Interviewer: The target is a bacterial SDR family NAD(P)-dependent oxidoreductase, with this sequence: MAIVIGGNGGIGKGIADGLASAGSDIVIFTRNEKKTAEAADDIRKKYGVRVLGLQVDVGQEESIQNGVKQVLVLFTPRTPT

The starting minibinder is: MRMALHNIKKIDEDGEPNYTVVILISDIPEKILRRAVKKAGYEISGPTPLARKAVRALEKAGLNLRYDKTKKVWIQDL

Modelled complex:
């Protein structure tokens, strides 16, 4: 799984595309929910991996922290015994 | 399982640098990321304000990443 923090459109999408082609699930952080949804849908259709788009203001440290916490909760393995 | 944070640089059409941060959470080989970066014509970069901000946010979330100067990557085993 990879989180791509992309505030500048094409660079984040290009990296996510390359990682998804290798079988990685993708999480995209952007300020623009519409562009995120479009990119996520394209990657899902093209590579069949899971893609999650989150609205995150990369200029705000707290917003990044909350986004990462959401991802870690969703993809954290079961408690080890 | 390993967390690895990379800062990636692209020079835009106006000659200005643009950065993005990629966080790998799993055993995805670093070479897969390097291949994607090279294919796109981008570059793995050292620390920038954006990368440091992302690292601080991860540390406040309870992680403890270590910077590898040779590979230009922040790493923690999870």
């Amino acid at each position: 799984m990879a989180i791509v923090i992309g505030g500048n459109g094409g660079i984040g999408k290009g990296i996510a595309d390359g990682l998804a082609s290798a079988g990685s699930d993708i999480v995209i952080f952007t300020r623009n929910e519409k562009k995120t949804a479009e990119a996520a849908d394209d990657i899902r259709k093209k590579y069949g991996v899971r893609v999650l788009g989150l609205q995150v203001d990369v200029g705000q440290e707290e917003s990044i922290q909350n986004g990462v916490k959401q991802v870690l909760v969703l993809f954290t393995p079961r408690t080890p015994t | 399982m390993r967390m690895a944070l990379h800062n990636i640089k692209k020079i835009d059409e106006d000659g200005e640098p643009n950065y993005t941060v990629v966080i790998l959470i799993s055993d995805i080989p670093e070479k897969i990321l390097r291949r994607a970066v090279k294919k796109a014509g981008y570059e793995i970069s050292g620390p920038t304000p954006l990368a440091r901000k992302a690292v601080r946010a991860l540390e406040k979330a309870g992680l403890n990443l270590r910077y590898d100067k040779t590979k230009k990557v922040w790493i923690q085993d999870l």

Designer: All structures and binding outcomes here are in silico predictions, not measurements.

Interviewer: What does K9R do in the binder's first strand?

Designer: Predicted affinity falls. K9 only grazes the target's I11, and with arginine the binder cannot be placed reliably. The charge is unchanged, and so faint a contact does not explain the loss. The starting design remains the running best.

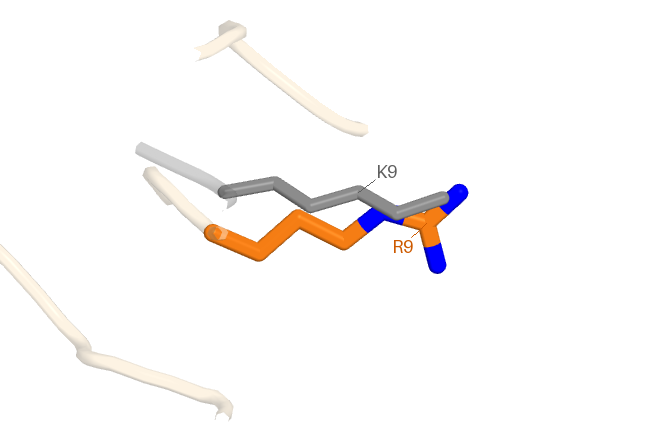
K9R, with the old side chain gray and the new one orange; target residues, blue in close-ups, are too distant to appear here. In every panel, a dashed line is a polar contact in that particular model; only those that persist from model to model count as bonds in the text.

Interviewer: What about K10R/A36V/K53R, spread over the first strand and both helices?

Designer: It outperforms in silico and becomes the running best. R10 keeps lysine's contact with target I11. V36 touches target G18, as alanine does, and also reaches I15. R53 moves a hydrogen bond from the backbone of target G59 to that of V58, and packs against G59 and I64 as well as E61. The broader packing may help, but no substitution can be credited alone.

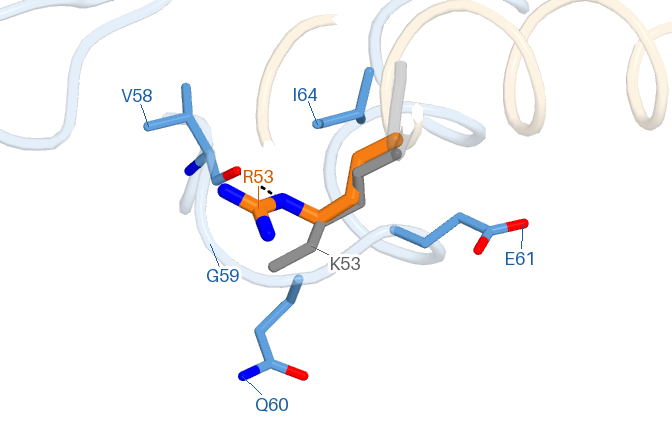
K53R with target V58, G59, Q60, E61 and I64.

Interviewer: How does I32E, in the first helix, compare with that?

Designer: It is predicted to be neutral and is not kept. Isoleucine rests against target A22, which glutamate only brushes. Since a charge is tolerated, this hydrophobic contact probably contributes little.

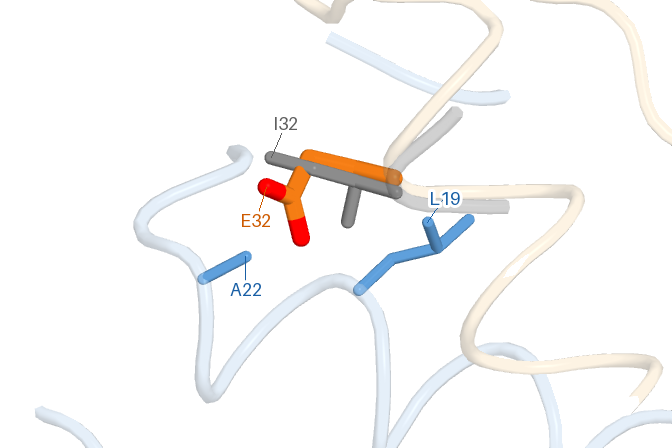
I32E with target L19 and A22.

Interviewer: And R10H, back in the first strand?

Designer: Predicted affinity holds steady, so R10 stays. Histidine lies against target I11 just as arginine does, suggesting that this contact does not require a long, positively charged side chain.

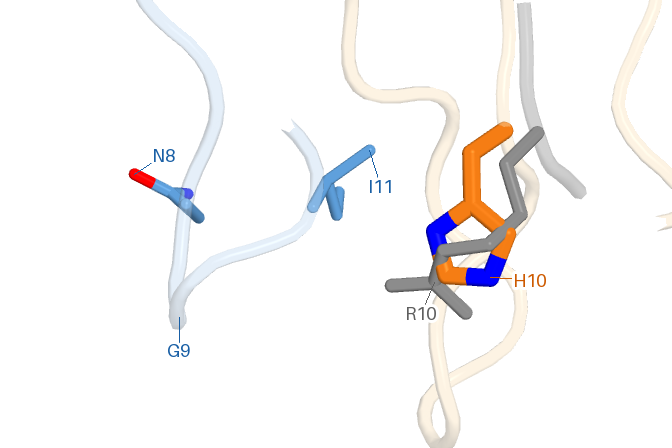
R10H with target N8, G9 and I11.

Interviewer: What happens with T20M in the second strand?

Designer: There is no clear predicted gain or loss, and T20 stays. The longer methionine trades target I11 for G12 and I15. Elsewhere, binder K60 gains a backbone hydrogen bond to target Q65, while binder I8 and Y42 lose target I15 and I11, respectively. These changes may cancel out.

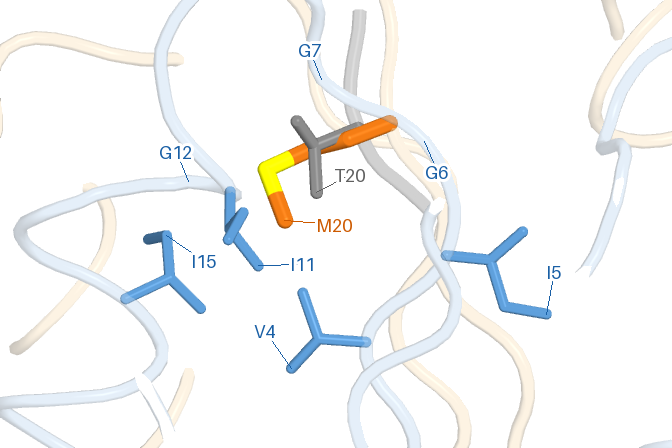
T20M with target residues including I11, G12 and I15.

Interviewer: And L58T, in the second helix?

Designer: It performs about equally in silico and is not carried forward. The smaller, more polar threonine still meets target V68. Binder A61 now touches V68 too, and binder M3 and L63 settle against target L72, perhaps compensating for the lost bulk.

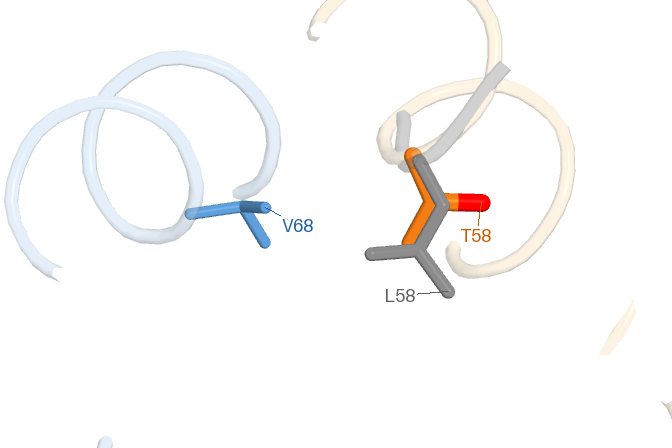
L58T with target V68.

Interviewer: What does L24I do in the second strand?

Designer: It gives a poorer predicted binder, so L24 stays. Leucine lightly touches target M1, A2 and L19, whereas isoleucine packs against A2. Binder V22 gains target V4, but binder I25 loses target I3. Branching closer to the backbone may disturb how the two proteins' strands fit together.

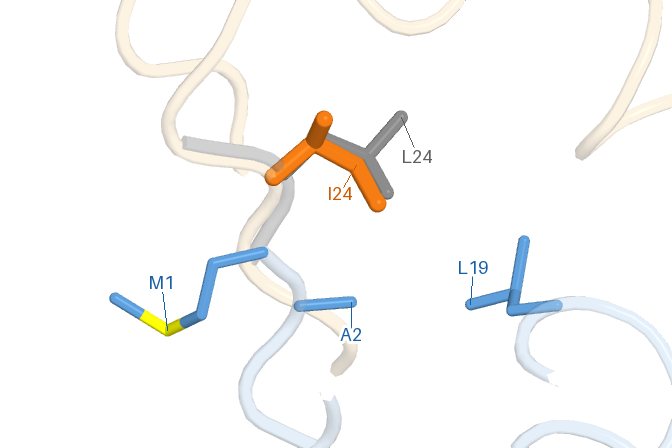
L24I with target M1, A2 and L19.

Interviewer: How about I11L/L33I/V36A, in the first strand and first helix?

Designer: That is a large predicted loss, and the set is dropped. In the running best, binder I11 has no consistent target contact, while L33 meets target L19 and V36 covers target I15 and G18. The variant has no dependable docked arrangement. Poorer hydrophobic packing along that target helix is plausible, but the three effects cannot be separated.

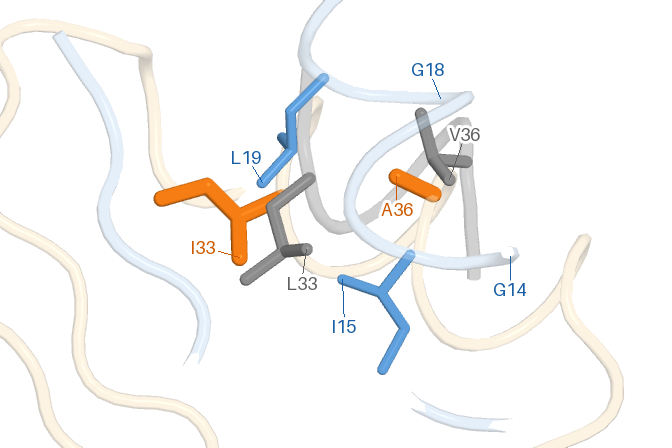
V36A and L33I with target G14, I15, G18 and L19.

Interviewer: And L24K/L33G/K60R, across the second strand and both helices?

Designer: It underperforms in silico and is discarded. K24, like leucine, only skims the target. R60 keeps the salt bridge to target E61 and adds hydrogen bonds to Q65, but G33 has no side chain to reach target L19. Binder I25 and I28 also lose target I3 and S24, respectively. The added polar contacts apparently cannot offset the lost packing, and glycine may loosen the helix.

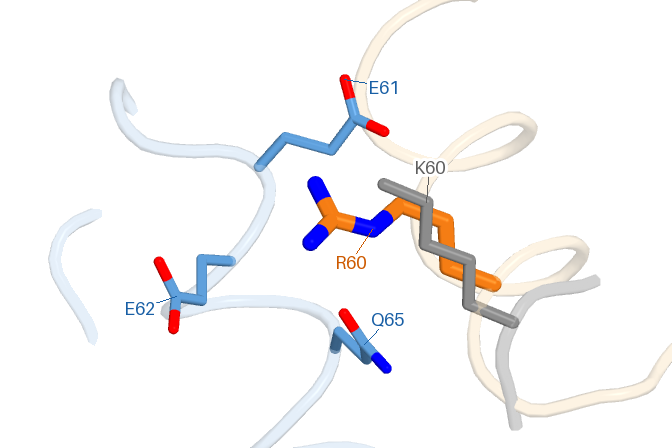
K60R with target E61, E62 and Q65.

Interviewer: What comes of M3N/V21F/L58Y, in a loop, the second strand and the second helix?

Designer: Predicted affinity falls sharply, and none is kept. Beforehand, M3 grazes target L72, V21 pairs its backbone with target I5 and packs against it, and L58 meets target V68. Afterwards, the binder's placement is uncertain. Two aromatic rings might crowd the interface, though this trial isolates neither.

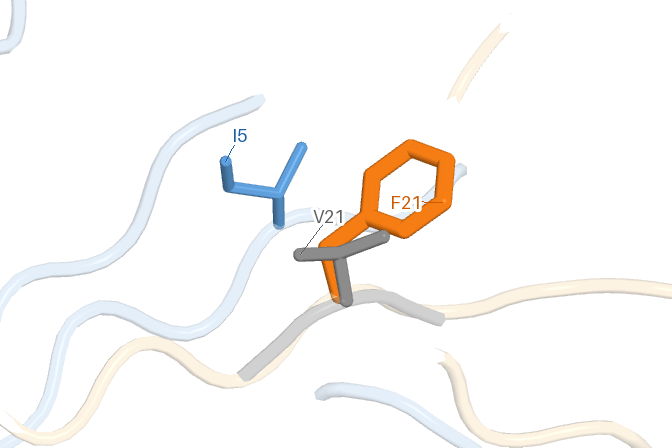
V21F with target I5.

Interviewer: And A54R, in the second helix?

Designer: It is predicted to be strongly deleterious, so A54 stays. Alanine lies just within reach of target I5 and I64, and arginine leaves no credible complex. A long, charged side chain probably fits badly beside those hydrophobic residues.

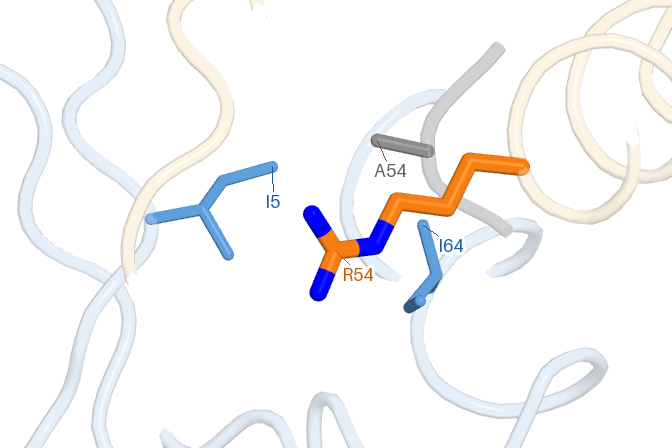
A54R with target I5 and I64.

Interviewer: What about A57M, one turn along?

Designer: It is a far poorer predicted binder and is set aside. Alanine nestles against target I64 and Q65, while methionine contacts E61 and I64. Binder R53 loses its hydrogen bond to target V58, and binder R56 loses its packing and salt bridge with target E61. The extra bulk may displace the helix, outweighing some new packing by the second strand.

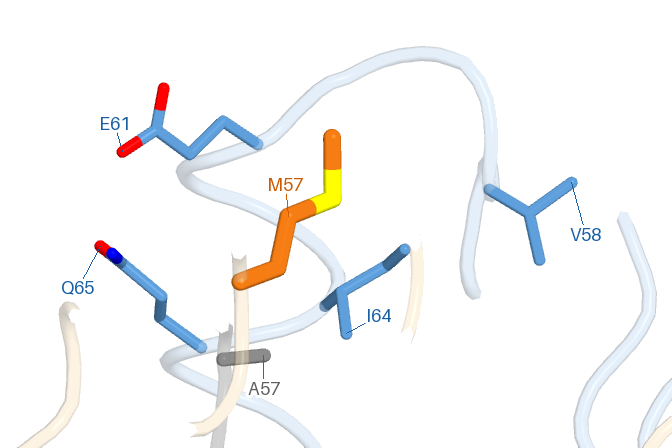
A57M with target V58, E61, I64 and Q65.

Interviewer: How does R10V/I25F/V36Y fare, in the first two strands and first helix?

Designer: Predicted affinity is essentially unchanged, and the running best stands. V10 still touches target I11. F25 keeps its backbone pairing with target M1 and its packing on M1 and I3, and adds L72. Y36 retains target I15 but exchanges G18 for G14, hydrogen bonding to its backbone. Other contacts come and go, so these positions seem tolerant, at least in combination.

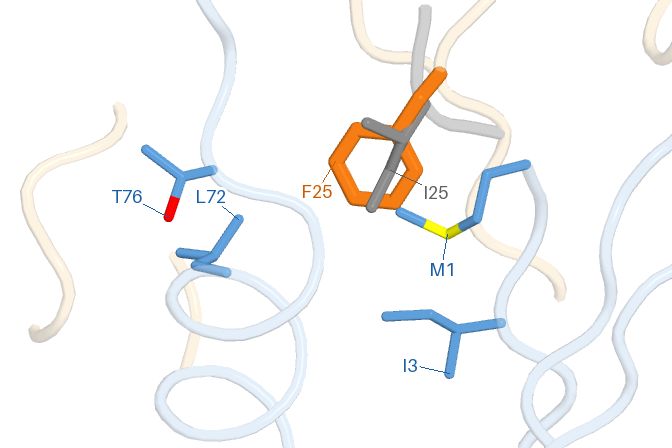
I25F with target M1, I3, L72 and T76.

Interviewer: And L63F, in the loop after the second helix?

Designer: Predicted affinity rises, making this the running best. Leucine scarcely reaches target L72, whereas phenylalanine packs against it. The larger ring likely covers hydrophobic surface that leucine leaves open.

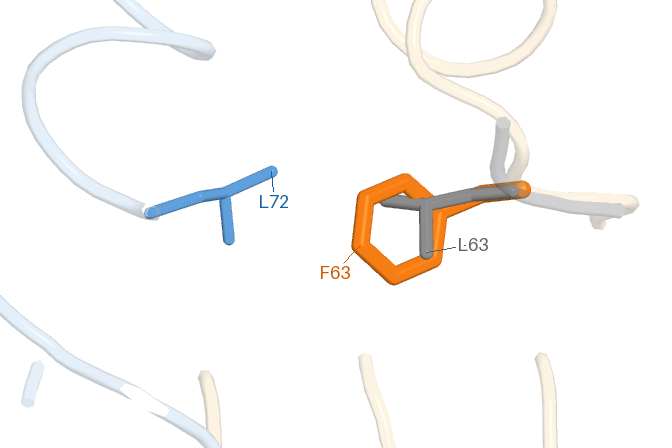
L63F with target L72.

Interviewer: What does R56K/A57N/K60S do in the second helix?

Designer: It underperforms by a wide margin in silico and is dropped. R56 and K60 both form salt bridges with target E61, and neither K56 nor S60 does. N57 keeps target I64 and adds hydrogen bonds to V58 and Q65, but binder R53 loses its own bond to V58. Lost charge pairing and extra bulk at position 57 may both contribute.

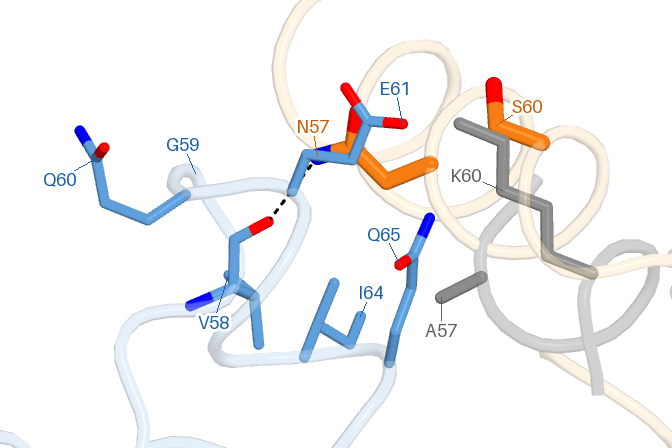
A57N and K60S with target V58, G59, Q60, E61, I64 and Q65.

Interviewer: And Q76E, in the fourth strand?

Designer: It is predicted to be beneficial and is kept. Glutamine has no stable target contact, while glutamate forms a salt bridge with target R78. Binder Y42 also gains packing against target K13. The new charge pair is the likeliest explanation.

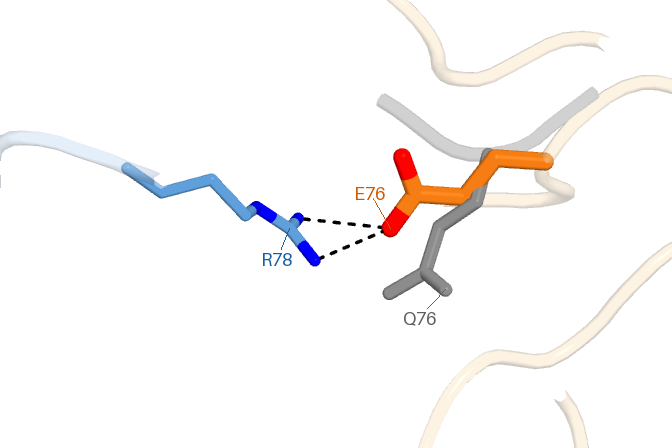
Q76E with target R78.

Interviewer: Which design is best overall?

Designer: The one carrying K10R/A36V/K53R/L63F/Q76E, a far better predicted binder than the start, with a confidently modelled interface. Its sequence is: MRMALHNIKRIDEDGEPNYTVVILISDIPEKILRRVVKKAGYEISGPTPLARRAVRALEKAGFNLRYDKTKKVWIEDL

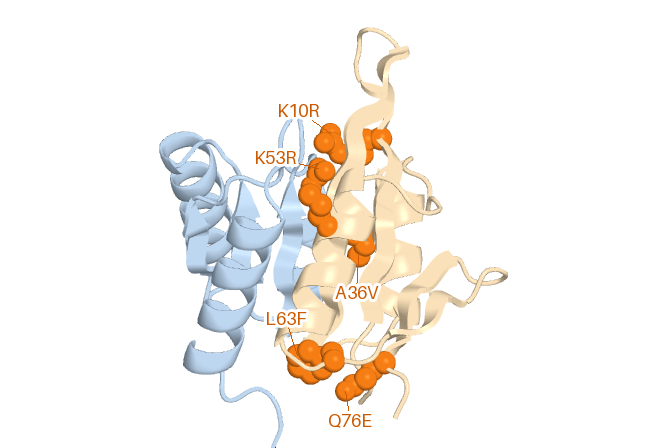
The whole final complex, with the target pale blue, the binder pale orange and side chains that differ from the start as orange spheres.

Interviewer: So what does this target want from a binder?

Designer: The predictions favor a paired strand flanked by hydrophobic packing. Binder Y19, V21, I23 and I25 form backbone hydrogen bonds with target G7, I5, I3 and M1, respectively. On one flank, binder L33 and V36 lay nonpolar side chains over target L19, I15 and G18. On the other, binder L58 meets target V68, and an aromatic ring at binder position 63 reaches target L72.

They also favor complementary charges: positive binder R56 and K60 around target E61, and negative binder E76 opposite target R78. Binder R53 adds a hydrogen bond to the target's backbone at V58.

Binder positions 10, 20 and 32 tolerate the alternatives tried, but 54 and 57 appear to need small side chains. The predictions argue against bulk at those two sites and against isoleucine at 24 or arginine at 9. Less directly, the combined trials argue against giving up L33 or the salt bridges to target E61.